User: What surface of the target does this nanobody cover? The target is a bacterial winged helix DNA-binding domain-containing protein.

Target: MADNPTNTTPGRQPPPPAASFPAELDRLIHERIRLGIVSALAAAGRLSFNDLKALLGTSDGNLSVHARKLEEAGYLTTFKSFDDRTPRTEYELTPSGRDALSTYLDQMEQIIRLARPS

Starting nanobody: QVQLVESGGGLVQAGGSLRLSCAASRRSFGIKQMAWFRQAPGKEREFVAKINWSDGSTTYGDSVKGRFTISRDKGKNTVYLQMDSLKPEDTAVYYCAAAVQIRRGGILVSDIYWGQGTQVTVSS

In silico complex, binder last:
Amino acid sequence: MADNPTNTTPGRQPPPPAASFPAELDRLIHERIRLGIVSALAAAGRLSFNDLKALLGTSDGNLSVHARKLEEAGYLTTFKSFDDRTPRTEYELTPSGRDALSTYLDQMEQIIRLARPS
Amino acid sequence: QVQLVESGGGLVQAGGSLRLSCAASRRSFGIKQMAWFRQAPGKEREFVAKINWSDGSTTYGDSVKGRFTISRDKGKNTVYLQMDSLKPEDTAVYYCAAAVQIRRGGILVSDIYWGQGTQVTVSS
């Protein structure tokens, strides 16, 4: 016996095939502060610790922890130096970090299209 | 990864001189800057002097200008601090620091390494 495949049943379209649903999002990038870090660096190239802290509205400790996680994953490069008389930290995305952000954004675009089929 | 070993601290009378040394144990390339900082008990760490490794250009803290001279020996990966006309307020633990840049598989990484410190005591 066939199951209940009638067009007269009210309801939504069937779920999309598994192949069209994006793979698991990058958990390092899918975090509010870390997404902010990689997005700001993608736009500006190189930013200081203080630039990022101001842009993201976060504390020294929180920024430092999140930036370290991204560096350990190979997504950003850290440049520490003495700027005149004080220690200074600057960041850039690595090629791996740029590729990971691009993949993440492509997956988010797919999720947005799925939620807004228009 | 980089160890810094300070030496040359000690007790000296006001008006005297001391010379501090700091050797980086790692012989690989990548030192960009070396610096001296100091910290007296109950006070914040204070910038003393910095030298850029490649061109030898220097920067001094206001309290030590004209009395202290930073220099380097690139072949020994060593920085020096010549301290002349010492005053009791120069009494502190002096820390060496190095900004080191390395390339690891196409990834450029840098960090600041700190020594353990050497005591300088200036008696009146």

Reply: It covers a strand, target Thr77 to Ser81, and the following loop, which carries Phe82, Arg85 and Pro87. The binder's CDR3 runs along the strand, while its Gln33, Ala35, Phe37, Lys50, Ala97, Ala99 and Ile112 surround target Phe82. Numbering is sequential along each chain, not by an antibody scheme. Every structure here is predicted, and every outcome is inferred from those structures rather than measured.

User: With the starting design as the reference, what does Ala35Ser do to the binder?

Reply: It is disfavored by the calculation. Ala35, in CDR1, rests against the ring of target Phe82, and with serine the binder can no longer be placed reliably. Serine adds only a hydroxyl, so a plausible inference is that a polar group is costly to bury beside this ring.

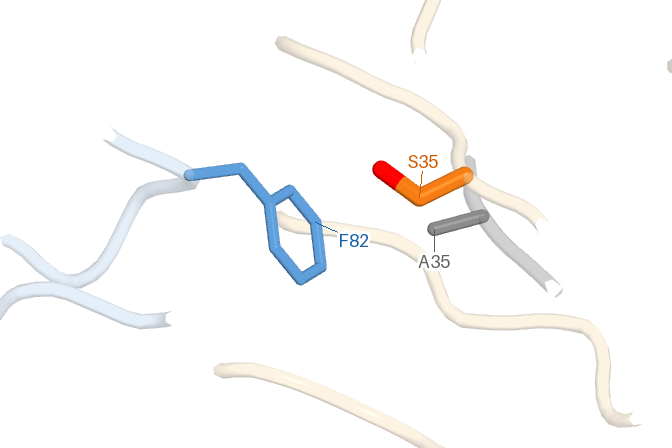
Ala35Ser is shown beside target Phe82, with the old side chain gray, the new one orange and the target blue. Here and below, any dashes link polar atoms that lie close in one sampled model; a bond that most other predictions lack is treated as absent in the text.

User: What about Ala35Trp, Lys50Phe, Ser110Leu and Ile112His together?

Reply: This variant scores below the reference. Binder Ala35, Lys50 and Ile112 all touch target Phe82 beforehand, and binder Ser110 hydrogen-bonds to the target strand. Afterward, the binding geometry is uncertain. Rings may crowd the space around Phe82, but no single edit can be blamed.

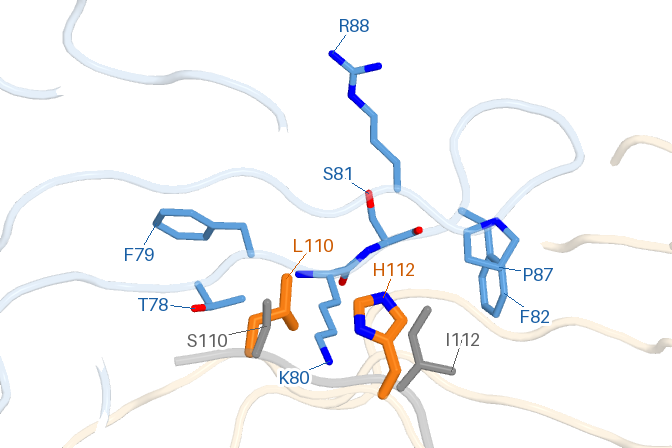
Ile112His and Ser110Leu are overlaid on the reference pose, near target Thr78 to Phe82 and Pro87.

User: And Ala97Thr, Ala99Gly, Gln101Leu and Ser110Arg, all in CDR3?

Reply: Predicted affinity decreases. In the reference, both binder alanines lie against target Phe82, binder Gln101 grazes target Phe79, and binder Ser110 bonds to the backbone of target Thr78 and Lys80. The variant has no dependable placement. Enlarging one alanine and trimming the other may spoil the fit around the ring, though the other edits could matter too.

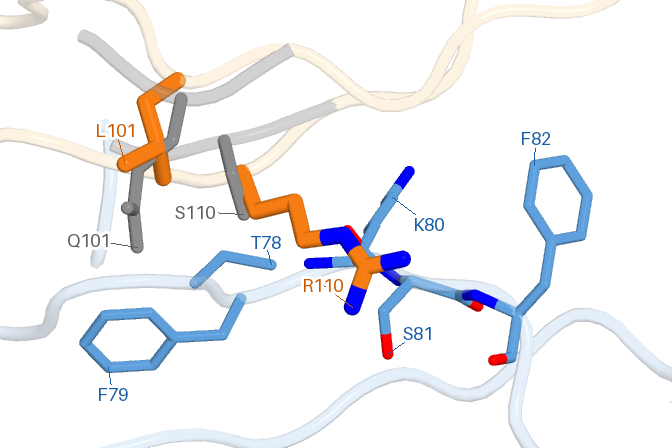
Ser110Arg and Gln101Leu are overlaid on the reference pose, beside target Thr78 to Phe82.

User: How do Ala99Asp, Ser110Gly, Asp111Tyr and Ile112Val fare?

Reply: The set is computed to be unfavorable, so the starting design remains the reference. The edits put a charge where binder Ala99 meets target Phe82, remove the acid that pairs with target Lys80, and shorten a side chain that reaches target Lys80, Ser81, Phe82 and Pro87. Glycine may also loosen the pairing with the target strand. With no trustworthy model of the complex, these are only possible causes.

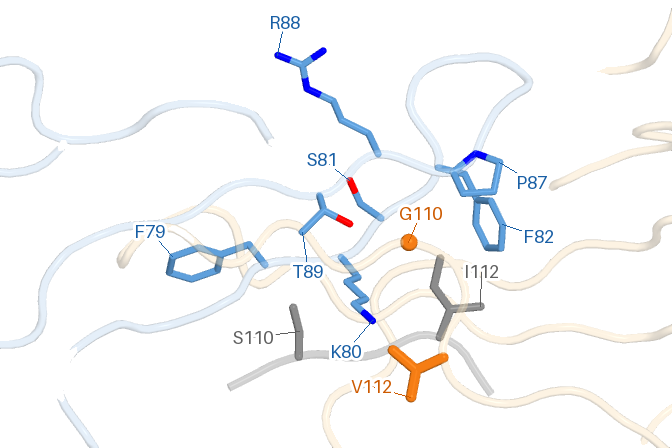
Ile112Val and Ser110Gly are overlaid on the reference pose, near target Phe79 to Phe82 and Pro87 to Thr89.

User: What happens with Thr59Asp?

Reply: Predicted affinity increases, and this variant becomes the reference. Thr59, in CDR2, only brushes target Asp84 and Arg85. Aspartate lies against that arginine and forms a salt bridge with it. Binder Asp62 already pairs with it in the starting design, so the gain probably reflects fuller matching of its positive charge. Binder Lys50 also moves its hydrogen bond from the backbone of target Asp84 to that of Phe82.

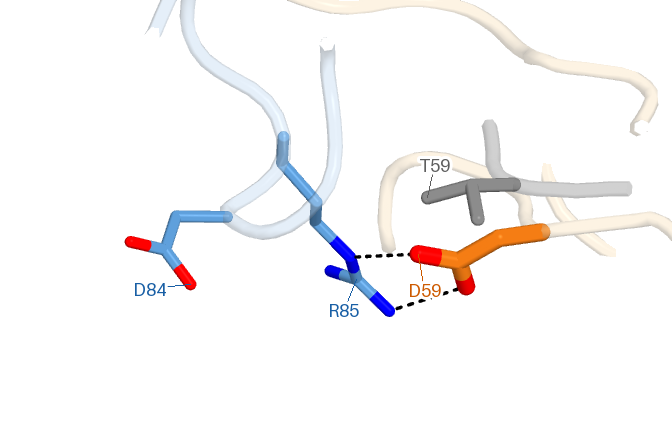
Thr59Asp is shown with target Asp84 and Arg85.

User: What about Ser110Val with Asp111Gln?

Reply: The pair is favored by the calculation and joins Asp59 in the reference. Valine keeps the backbone-to-backbone hydrogen bonds with target Thr78 and Lys80 and the contact with target Phe79, giving up serine's side-chain bond to the Lys80 backbone. Glutamine still touches target Lys80 but loses the salt bridge. Elsewhere, binder Ile107 gains contact with target Thr77, and binder Lys50 loses its bond to the target Phe82 backbone.

Valine suits extended strands and aromatic neighbors, which may outweigh the lost polar contacts, but neither edit is tested alone.

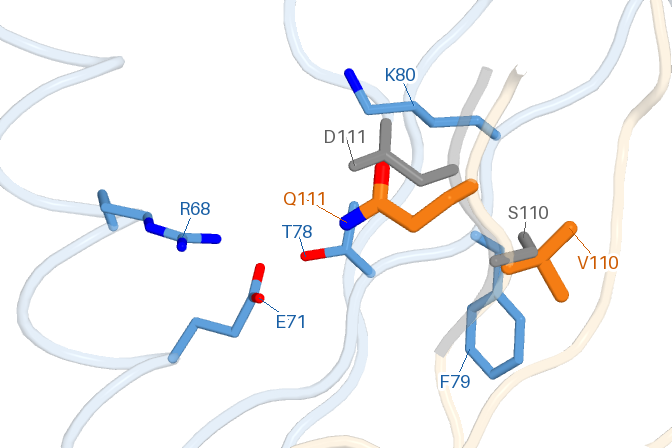
Ser110Val and Asp111Gln are shown with target Arg68, Glu71 and Thr78 to Lys80.

User: And Ala98Gly?

Reply: It scores about level with the reference and is not kept. Binder Ala98 makes only glancing contact with target Phe82, and glycine makes no consistent contact. The binder shifts its position, but the methyl group appears to contribute little.

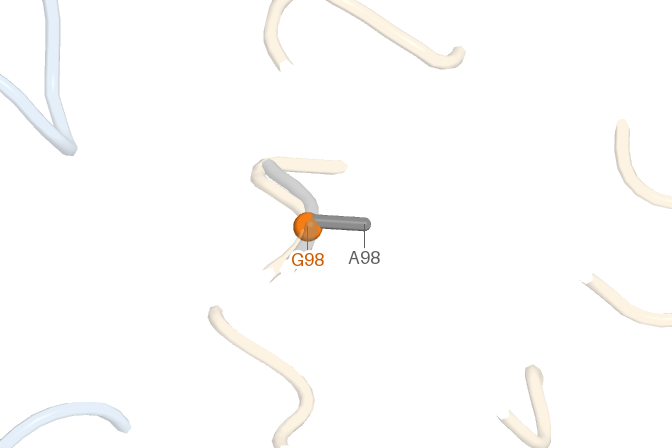
Ala98Gly is shown with the old binder overlaid on the new pose, and no target residue near enough to draw.

User: What comes of Ala35Tyr, Asp59Gln, Ala99Tyr and Ile107Tyr?

Reply: This variant scores far below the reference. Tyrosines replace small binder residues near target Phe82 and the isoleucine that touches target Thr77 and Thr94, while glutamine removes a charge paired with target Arg85. No reliable complex emerges. Crowding and the lost salt bridge are both reasonable suspects.

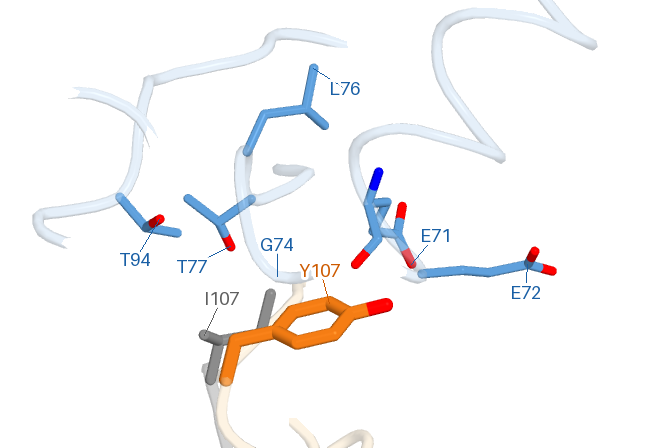
Ile107Tyr is overlaid on the reference pose, near target Glu71, Gly74, Thr77 and Thr94.

User: How about Ala97Pro, Ile107Met, Leu108Ile and Ile112Met?

Reply: That combination is inferior by the score. Binder Pro97 still meets target Phe82, and binder Ile108 keeps the backbone hydrogen bond to target Thr77. Binder Met107 holds target Thr94 but loses Thr77, while binder Met112 adds target Ser81 to its neighbors. Such modest contact changes do not clearly explain the decline.

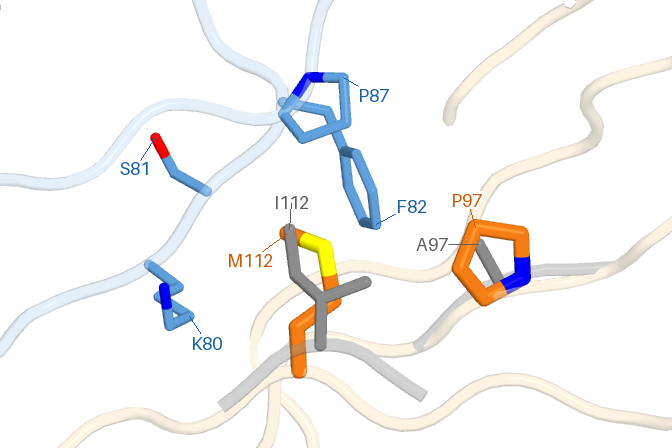
Ile112Met and Ala97Pro are shown with target Lys80, Ser81, Phe82 and Pro87.

User: What does Ile107Asp do alone?

Reply: It is computed to be unfavorable. Aspartate touches target Thr77 and Thr94, as isoleucine does, but the backbone of neighboring binder Leu108 loses its hydrogen bond to Thr77. One inference is that a negative charge is poorly accommodated here, with no salt bridge to repay the water it sheds.

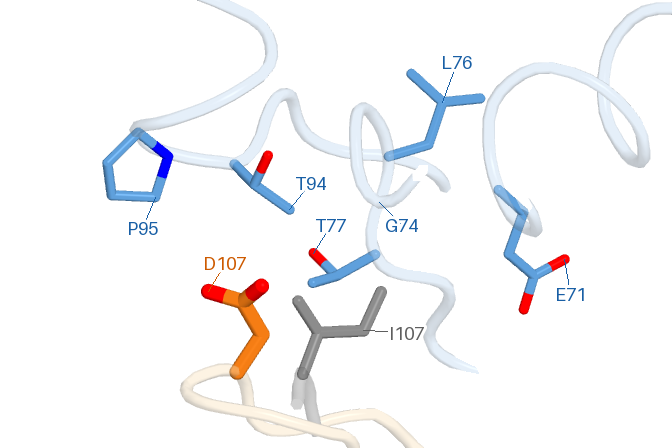
Ile107Asp is shown with target Glu71, Gly74, Thr77 and Thr94.

User: And Asp59Ser with Ala99Gly?

Reply: Predicted affinity decreases sharply. Serine cannot keep the salt bridge to target Arg85, and glycine removes a methyl group lying lightly against target Lys80 to Phe82. The binder's placement becomes uncertain. This fits the earlier benefit of Asp59, although the glycine may share responsibility.

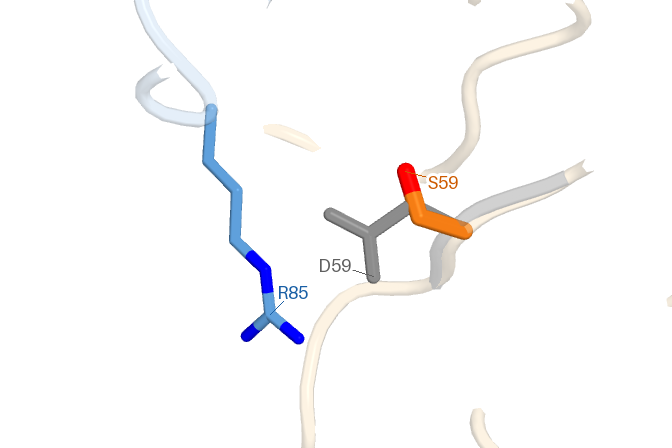
Asp59Ser is overlaid on the reference pose, next to target Arg85.

User: What about Gln33Asn, Val109Tyr, Val110Ser and Ile112Val?

Reply: They are disfavored by the calculation. The shorter binder Asn33 still touches target Phe82, but loses contact with Ser81 and the hydrogen bonds to the Phe82 backbone and Asp83. Binder Val112 no longer reaches target Pro87. Binder Tyr109 only skims the strand, and Ser110 regains its side-chain bond to the target Lys80 backbone.

Elsewhere, binder Phe37 and Asp59 lose close contact with target Thr86 and Arg85 respectively, and binder Lys50 trades a salt bridge with target Asp83 for a bond to its backbone. Together, the edits seem to loosen the fit around the target loop.

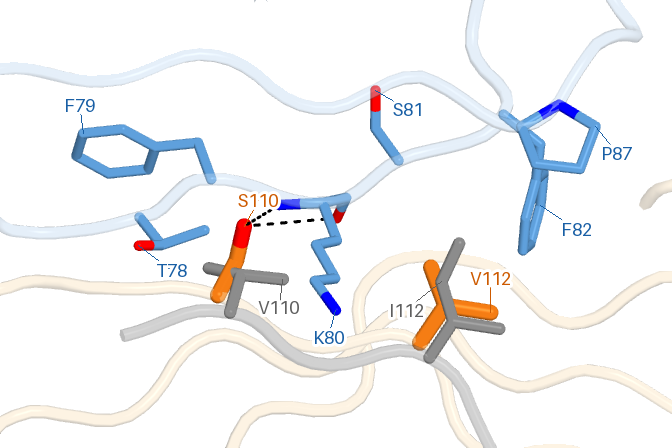
Val110Ser and Ile112Val are shown with target Thr78 to Phe82 and Pro87.

User: How does Ala35Tyr fare by itself?

Reply: It is strongly disfavored by the calculation. Where alanine sits against target Phe82, tyrosine leaves the binder without a credible placement, probably because it takes space the target ring needs. This edit could be enough to account for the earlier variant containing it. Taken with serine, it suggests that binder position 35 needs to be both small and nonpolar.

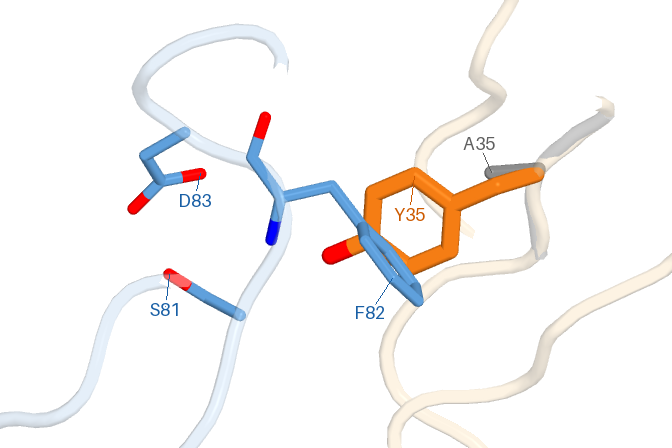
Ala35Tyr is overlaid on the reference pose, beside target Ser81, Phe82 and Asp83.

User: What about Ile107Asn with Val109Gly?

Reply: Predicted affinity is essentially unchanged, and the reference stays. Binder Asn107 keeps contact with target Thr94 but not Thr77, and binder Gly109, like valine, hardly meets the strand. Binder Leu108 loses its bond to target Thr77, and binder Gln33 its contact with target Ser81. The Leu108 bond also disappears with Ile107Asp, so its loss alone seems unlikely to explain that decline.

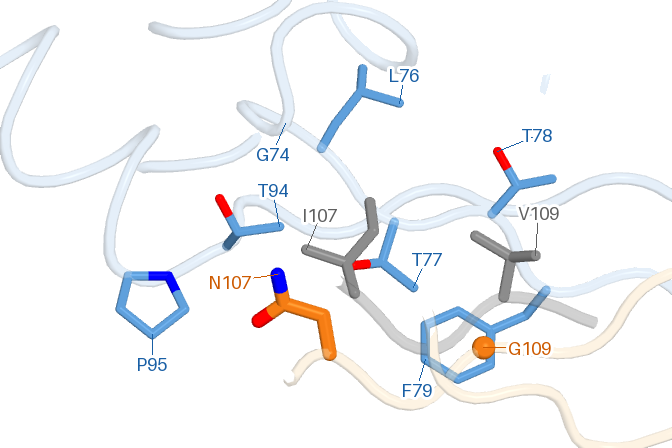
Ile107Asn and Val109Gly are shown with target Gly74, Leu76 to Phe79, Thr94 and Pro95.

User: And Asn52Gln, Ile102Glu, Ile107Asn and Val109Gly together?

Reply: This variant scores far above the reference and replaces it. Binder Asn107 touches target Thr77 and Thr94 and adds a hydrogen bond to the backbone of target Gly74, which isoleucine's side chain cannot make. Binder Arg104 and Gln111 now engage Glu71 on a target helix, and binder Lys50 regains its bond to the target Phe82 backbone. Binder Gly109 stays peripheral, and the same Leu108 and Gln33 contacts are lost as before.

Only Asn52Gln and Ile102Glu separate this from the previous variant, so one or both matter in this setting. Yet neither position contacts the target consistently, before or after. They may reposition the binder's loops, but the contacts do not show how.

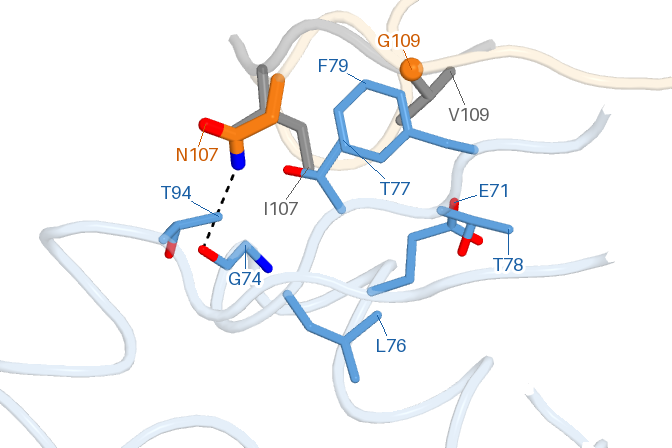
Ile107Asn and Val109Gly are shown with target Glu71, Gly74, Leu76 to Phe79 and Thr94.

User: Which design is best overall?

Reply: That last variant, which is far superior to the start by the score and has a confidently predicted interface. It carries Asn52Gln, Thr59Asp, Ile102Glu, Ile107Asn, Val109Gly, Ser110Val and Asp111Gln.

Final nanobody: QVQLVESGGGLVQAGGSLRLSCAASRRSFGIKQMAWFRQAPGKEREFVAKIQWSDGSTDYGDSVKGRFTISRDKGKNTVYLQMDSLKPEDTAVYYCAAAVQERRGGNLGVQIYWGQGTQVTVSS

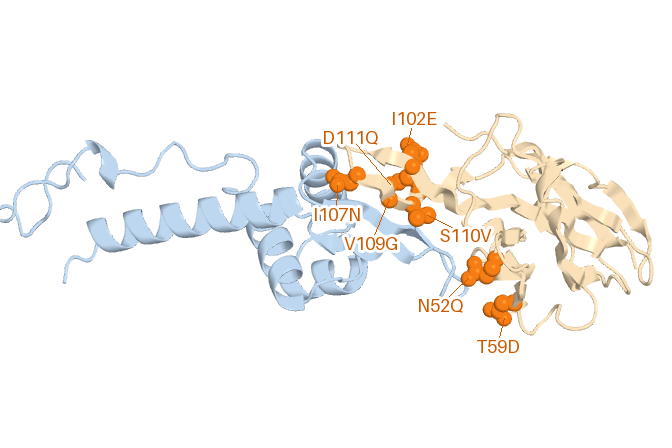
The whole final complex is shown with the target pale blue, the binder pale orange and the side chains that differ from the start as orange spheres.

User: So what does this target want from a binder?

Reply: The predictions favor a snug pocket for target Phe82, with small nonpolar residues at binder positions 35, 97 and 99, bordered by Gln33, Phe37, Lys50 and Ile112. The evidence is firmest for Ala35, as the others change only in groups or not at all. They also favor acidic side chains facing target Arg85, with binder Asp59 joining Asp62.

Along the target strand, they favor backbone pairing through binder Val110, accompanied by Gln111. The best design also reaches target Gly74 through binder Asn107 and target Glu71 through binder Arg104 and Gln111, contacts that appear with Gln52 and Glu102 present.

The calculation argues against a polar or bulky residue at binder position 35 and aspartate at 107. Less directly, it argues against removing the acid at 59 or shortening the side chains at 33 and 112.